Student: The target is a tetratricopeptide repeat protein from Streptomyces, possibly just one domain, and the binder is a nanobody.

Target: MSFAVSPGCALALDPGHASAYASRGVAHHRLGHRDRALADLDRALELNPSYAWARERRDAVVRDRDG

Starting nanobody: QVQLVESGGGLVQAGGSLRLSCAASGNIYRGDLMGWYRQTPGSQRELVATIILGPILDAGNTNYVDSVKGRFTISGDNAKNTVYLQMSSLKPEDTAVYYCNLENPGSGDTPGEEYWGQGTQVTVSS

Co-folded model of the target and the binder:
Amino acid sequence: MSFAVSPGCALALDPGHASAYASRGVAHHRLGHRDRALADLDRALELNPSYAWARERRDAVVRDRDG
Amino acid sequence: QVQLVESGGGLVQAGGSLRLSCAASGNIYRGDLMGWYRQTPGSQRELVATIILGPILDAGNTNYVDSVKGRFTISGDNAKNTVYLQMSSLKPEDTAVYYCNLENPGSGDTPGEEYWGQGTQVTVSS
Repeated sequence: MSFAVSPGCALALDPGHASAYASRGVAHHRLGHRDRALADLDRALELNPSYAWARERRDAVVRDRDG
Repeated sequence: QVQLVESGGGLVQAGGSLRLSCAASGNIYRGDLMGWYRQTPGSQRELVATIILGPILDAGNTNYVDSVKGRFTISGDNAKNTVYLQMSSLKPEDTAVYYCNLENPGSGDTPGEEYWGQGTQVTVSS
């Protein structure tokens, strides 16, 4: 598959790895694997602390337990 | 802007095999989540399998719903911008419309986006 990459990606802001962890976290959540979802979303946020999409998805995983 | 086109559905006898294809066009990014969902009338779409595009993560880039583990395999072909679902040991309960999905998880200042194909019918006769 052909991939586009934004100019200026830094190691702490590597969209490929942070995005991949965030996507796997969402996949885990959709499959009912809550602990694995949180682990992957936390890893995405460690790689990119300003990753709003990942934070929103992590909050949704937390809300599912609390709701 | 991404377009997803599914193909490969059809009628097959129980125990048979089919390979679904989802051809993607447009901008596809590392980290995109692609997957297959299926739906029967009167039910919500069920996630079947996912694949994360881009770097291989620890524990792998694919995930499956339990009911298809060992029977279905999701894979990608970078040269063709295509994701496949190889379905084997098909059962009548696998009968559904299968939809391809792509979700772009965005980046720091880029919102995420989600795209669906139109679906392909899989019918498994007993």

Where does the nanobody sit?

Tutor: On a mostly helical face, including the target's A20, Y21, S23, R24, A27, R30, L31 and W53, plus loop residues such as Y51. Numbering runs sequentially along each chain, not by an antibody scheme. All structures and outcomes here are predictions, untested by experiment.

Student: Each trial mutates the template, the best nanobody so far. What does P105D in CDR3 do?

Tutor: It is predicted to be very damaging. Like proline, aspartate lies against the target's S19 and W53, and it adds hydrogen bonds to S19 and Y51. But the binder's G106 loses its backbone bonds to those two residues, so proline's rigidity may be what shapes this loop.

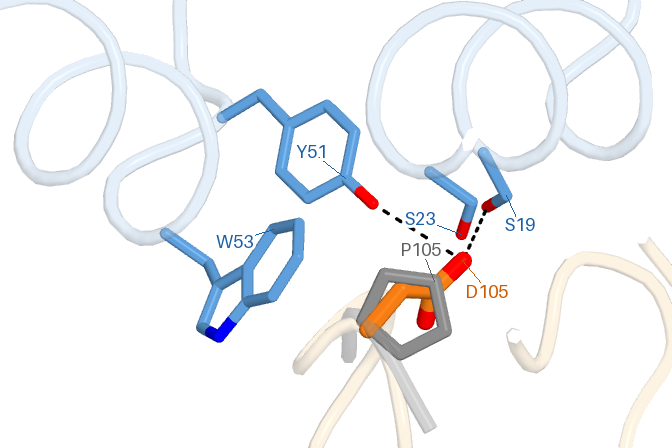
P105D is shown with target S19, S23, Y51 and W53, the old side chain in gray, the new in orange and the target's residues in blue. The close-ups each come from a single predicted structure, whose polar contacts are dashed; the text follows the consensus of the predictions, so the two can differ.

Student: And G106H next door?

Tutor: It is predicted to be tolerated, with no real change, and the template stays. Glycine's backbone bonds to target S19 and Y51 go, and histidine only grazes Y51 and W53. Those bonds therefore seem dispensable, and their loss alone is unlikely to explain P105D.

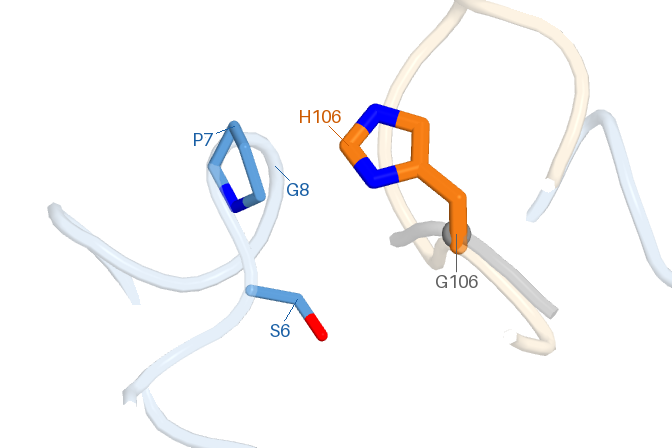
G106H is shown with target S6, P7 and G8.

Student: What about N101D, P105V and G106R together in CDR3?

Tutor: Predicted binding is weaker. Aspartate gains a salt bridge to target R30, but valine keeps only proline's contact with W53, and arginine trades glycine's hydrogen bonds for a faint touch on Y51 and W53. No single mutation can be blamed.

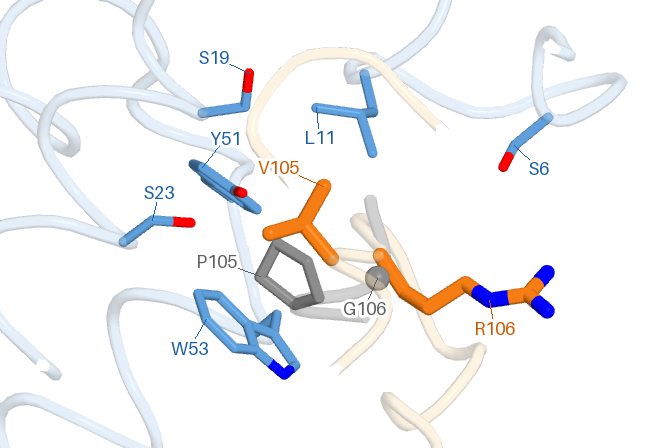
P105V and G106R are shown with target S19, S23, Y51 and W53.

Student: How do D32Y, G54V and N104L, one in each CDR, fare?

Tutor: This is a much poorer predicted binder. The original residues only brush target S23, F3 and W53, respectively. The variant cannot be placed reliably, so harm to the loops' shapes is only a guess.

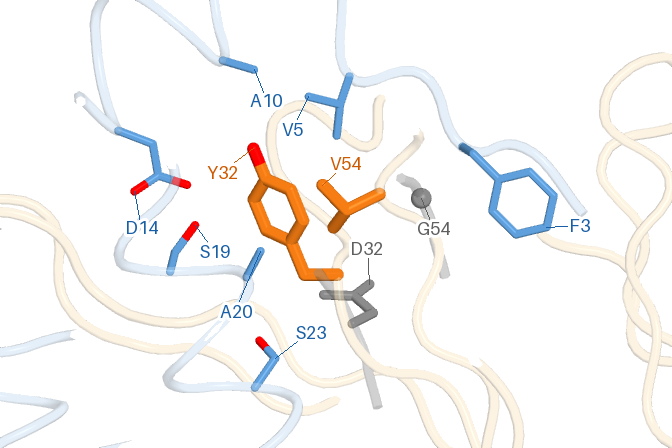
G54V and D32Y are shown with target F3, D14, S19, A20 and S23.

Student: And I28S in CDR1 with T50E in CDR2?

Tutor: The pair is predicted to destabilize the complex greatly. In the template, I28 bonds backbone to backbone with target A4, and T50 rests on target A27. A long, charged glutamate may fit poorly against that alanine, but there is no trustworthy pose to check.

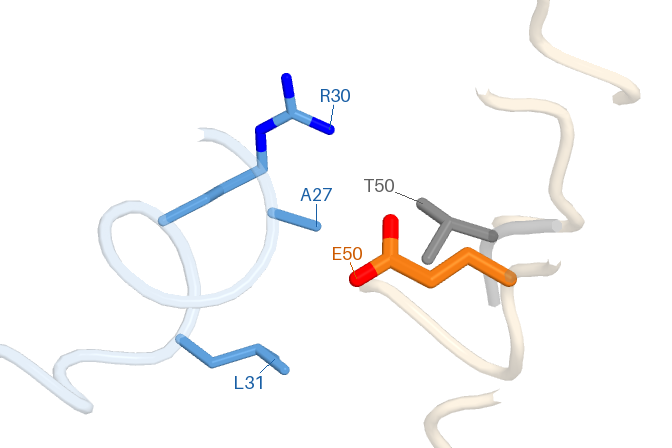
T50E is shown with target A27, R30 and L31.

Student: What happens with G54I in CDR2 and N101R in CDR3?

Tutor: The variant is inferior by the score. Isoleucine finds no lasting contact where glycine skimmed target F3. Asparagine hardly reaches target R30, while arginine puts a like charge near it, which probably repels. The binder's D58 and G60 also lose backbone bonds to target R24.

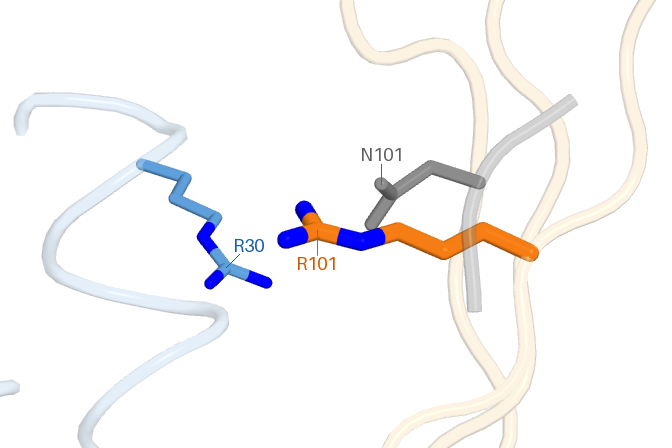
N101R is shown with target R30.

Student: What about E103D and P105T in CDR3?

Tutor: Predicted binding is far weaker. Glutamate pairs with the target's R30 and R57 and leans on its W53, whereas the shorter aspartate keeps only R30. Threonine retains the backbone bond to target Y51 but loses proline's packing on S19 and W53. Neither position now covers that tryptophan, a plausible cost.

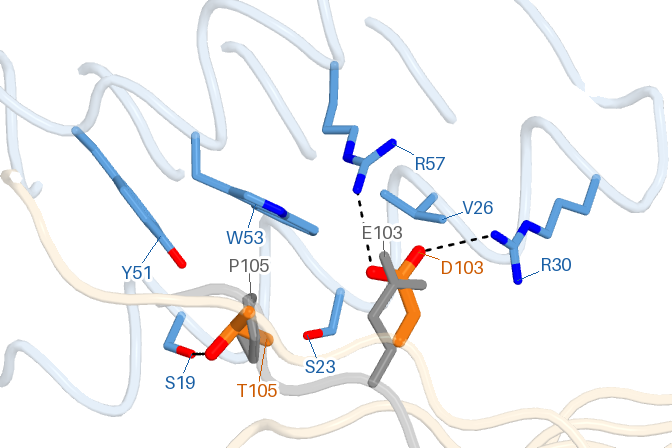
P105T and E103D are shown with target S19, R30, Y51, W53 and R57.

Student: And L53D with L57F in CDR2?

Tutor: Together they are predicted to be highly damaging. The binder's L53 nestles against target M1 and F3, nonpolar company that aspartate does not keep. Its L57 spans target A20, Y21 and R24, while phenylalanine here reaches only Y21. This trial cannot separate the two losses.

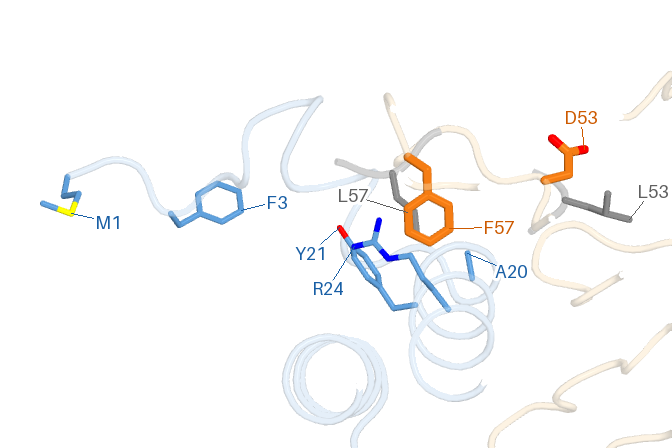
L57F and L53D are shown with target M1, F3, A20, Y21 and R24.

Student: What do L53W, L57Y and G106V do?

Tutor: They give a far poorer predicted binder. Both CDR2 leucines, which pack against the target, become bulky aromatics, and the CDR3 glycine gains a branched side chain. Crowding is conceivable, but the pose is too uncertain to reveal new contacts.

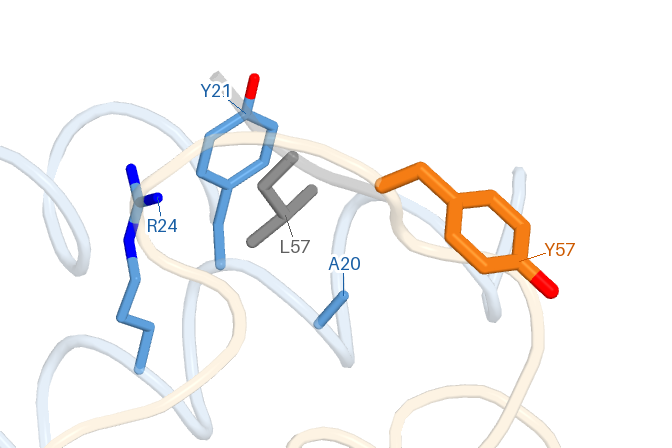
L57Y is shown with target A20, Y21 and R24, the variant laid onto the earlier design's pose.

Student: And G54M alone?

Tutor: It is predicted to destabilize the complex. Methionine gives up glycine's faint touch on target F3 and finds no steady partner. The binder's P55 leaves target H17, and its D58 and G60 lose backbone bonds to target R24, suggesting that CDR2 settles differently.

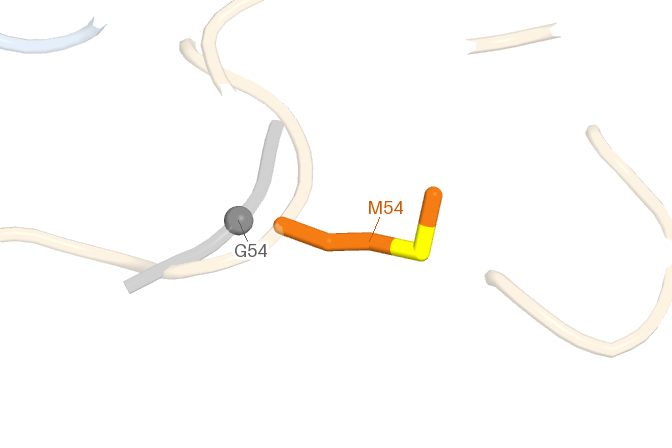
G54M is shown with the old binder laid onto the new pose and no target residue close enough to draw.

Student: What about I52V, G54R and I56G, all in CDR2?

Tutor: This variant is superior by the score and becomes the template. Valine keeps isoleucine's packing on target A20, S23 and R24. Arginine has no steady partner, and glycine just brushes target H17, replacing an isoleucine with no lasting contact. Some contacts are lost elsewhere, so the interface does not explain the gain. Removing an idle hydrophobic side chain or freeing the loop might help.

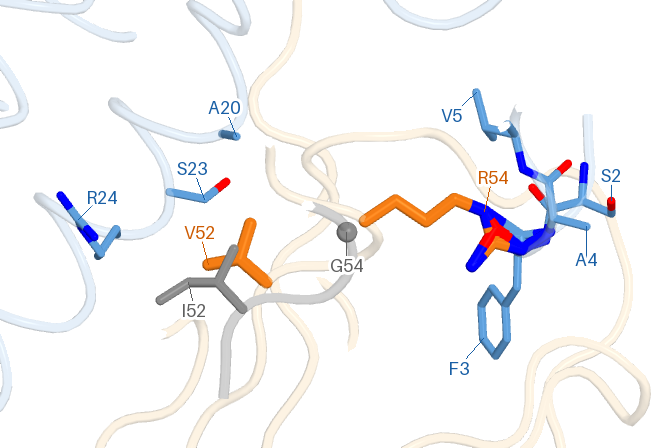
I52V and G54R are shown with target F3, A20, S23 and R24.

Student: From there, what do R54L, G56I and L57F do?

Tutor: Predicted binding is much weaker. Leucine at 54 scarcely reaches target A20, and isoleucine at 56 loses glycine's light touch on H17. Phenylalanine has no stable contact, whereas L57 sat on target A20 and Y21. The loop gains nonpolar bulk with almost nowhere to put it.

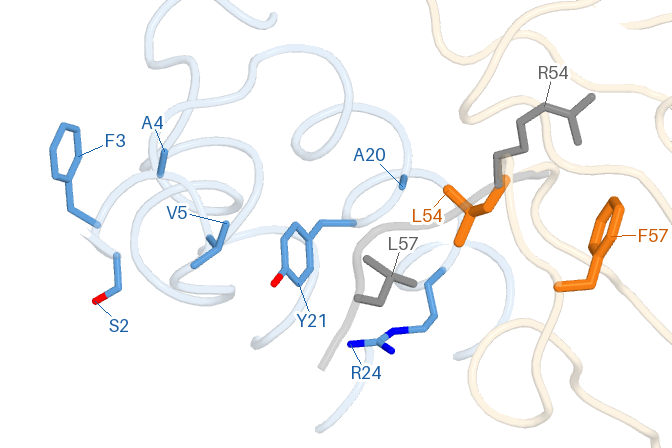
R54L and L57F are shown with target F3, A20, Y21 and R24.

Student: And I28W with R30Y in CDR1?

Tutor: They are predicted to be severely damaging. Tryptophan loses the packing that I28 has on target F3 in this template. Tyrosine keeps the backbone bond to target S19 but not arginine's contact with H17. The binder's L57 also leaves target Y21, so the larger rings seem to buy nothing.

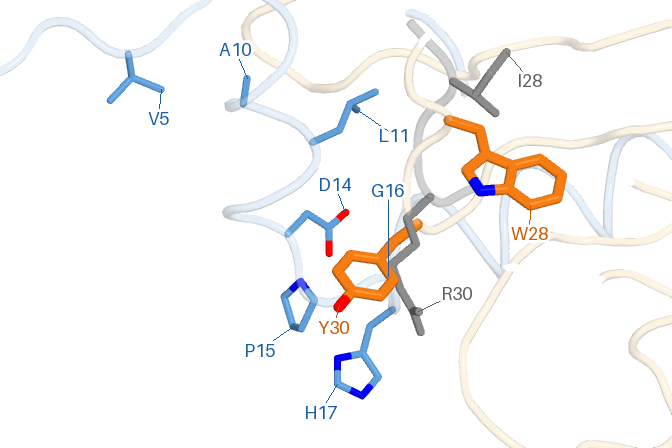
R30Y and I28W are shown with target D14, P15, G16 and H17.

Student: What does L57F do by itself?

Tutor: It is predicted to be advantageous and is carried forward. Leucine touches target A20 and Y21, while the broader ring also covers H17 and R24. The binder's R54 gains a salt bridge to target D14 too. Since this same template fares badly when R54L and G56I accompany L57F, the ring apparently depends on its loop neighbours.

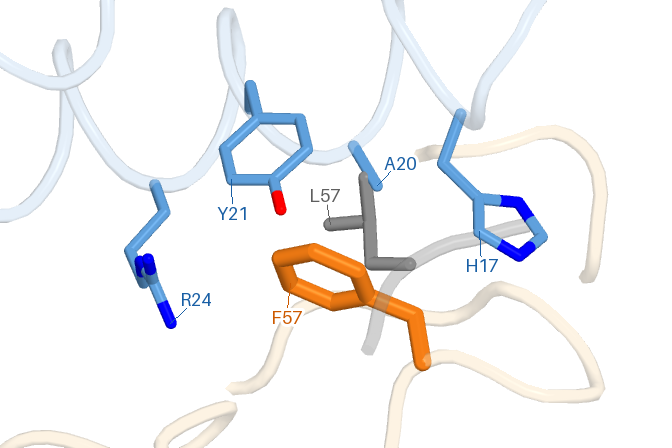
L57F is shown with target H17, A20, Y21 and R24.

Student: How about L33I in CDR1 with F57K in CDR2?

Tutor: The result is far inferior by the score. In the template, L33 lies across target S23, V26 and A27, and F57 covers its helical patch. Isoleucine branches nearer the backbone, and lysine could bring positive charge near target R24. Either might hurt, but no dependable pose emerges.

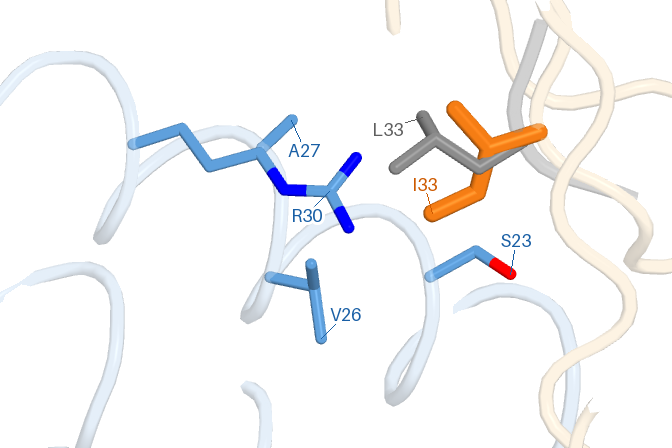
L33I is shown with target S23, V26, A27 and R30, the variant laid onto the earlier design's pose.

Student: And E103I with S107F in CDR3?

Tutor: They are predicted to stabilize the complex, giving a new template. Isoleucine gives up glutamate's salt bridges to target R30 and R57 but stays on W53, while the binder's E114 picks up R30. Serine barely reached target Y51, whereas phenylalanine packs against P15 and N48. The added nonpolar contact may outweigh the lost charge pairs, including binder R54 with target D14, though neither mutation is tested alone.

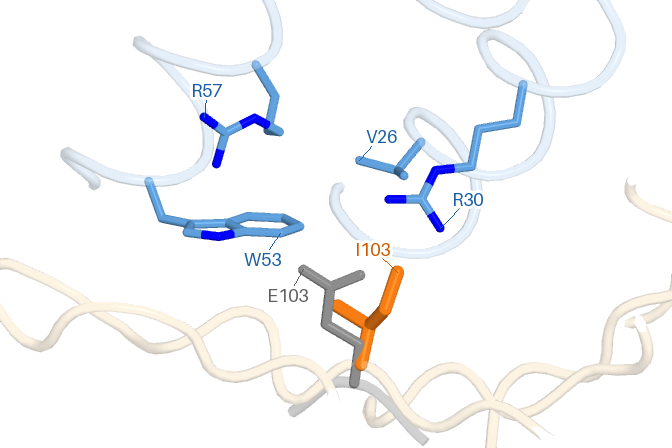
E103I is shown with target V26, R30, W53 and R57.

Student: What about F57I, P105M and F107G?

Tutor: Predicted binding is far weaker, and the pose shifts. Isoleucine still meets target A20, Y21 and R24. Methionine keeps target W53 and reaches S23, but loses proline's contacts with S19 and Y51. Glycine abandons target P15 and N48. CDR3 plausibly loses both shape and grip.

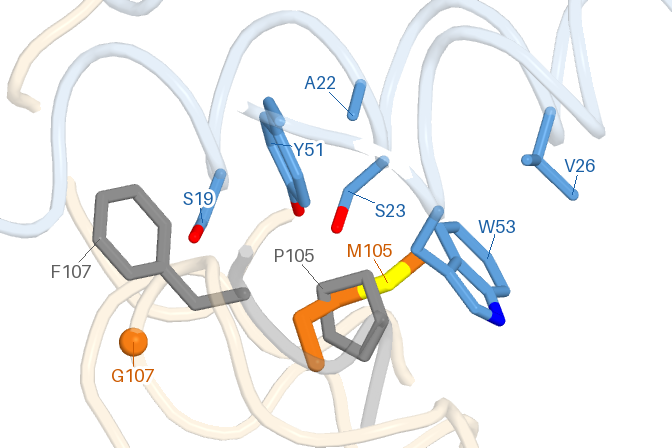
P105M and F107G are shown with target S19, S23, Y51 and W53, the old binder laid onto the new pose.

Student: Which design is best overall?

Tutor: The one carrying I52V, G54R, I56G, L57F, E103I and S107F. It is a far better predicted binder than the start, with a confidently modelled interface.

Final nanobody: QVQLVESGGGLVQAGGSLRLSCAASGNIYRGDLMGWYRQTPGSQRELVATIVLRPGFDAGNTNYVDSVKGRFTISGDNAKNTVYLQMSSLKPEDTAVYYCNLINPGFGDTPGEEYWGQGTQVTVSS

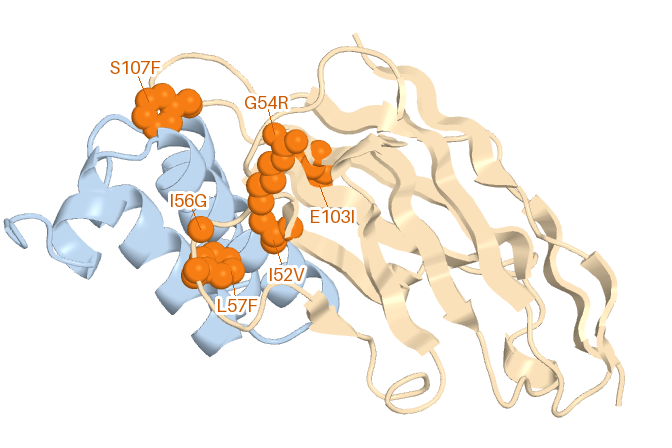
The whole final complex is shown, target pale blue and binder pale orange, with side chains that differ from the start as orange spheres.

Student: So what does this target want from a binder?

Tutor: The predictions favor nonpolar packing along its helical face. The binder's V52 and F57 cover target A20 and R24, with the aromatic ring also on Y21, in a loop carrying R54 and G56. Its L33 and compact T50 rest on target A27. In CDR3, they favor proline at 105 and isoleucine at 103 against target W53, together with phenylalanine at 107 against P15 and N48. Position 106 accepts glycine or histidine.

Polar contacts complete the modelled interface: the binder's Y37 and E114 engage target R30, its own R30 pairs with target D14, and its backbone at 59 and 60 bonds to target R24.

The predictions argue against replacing P105, adding aliphatic bulk at 54, or bringing positive charge near target R30. Charged residues at the packing positions 50, 53 and 57 also look risky, although that evidence, like most here, comes from combined mutations.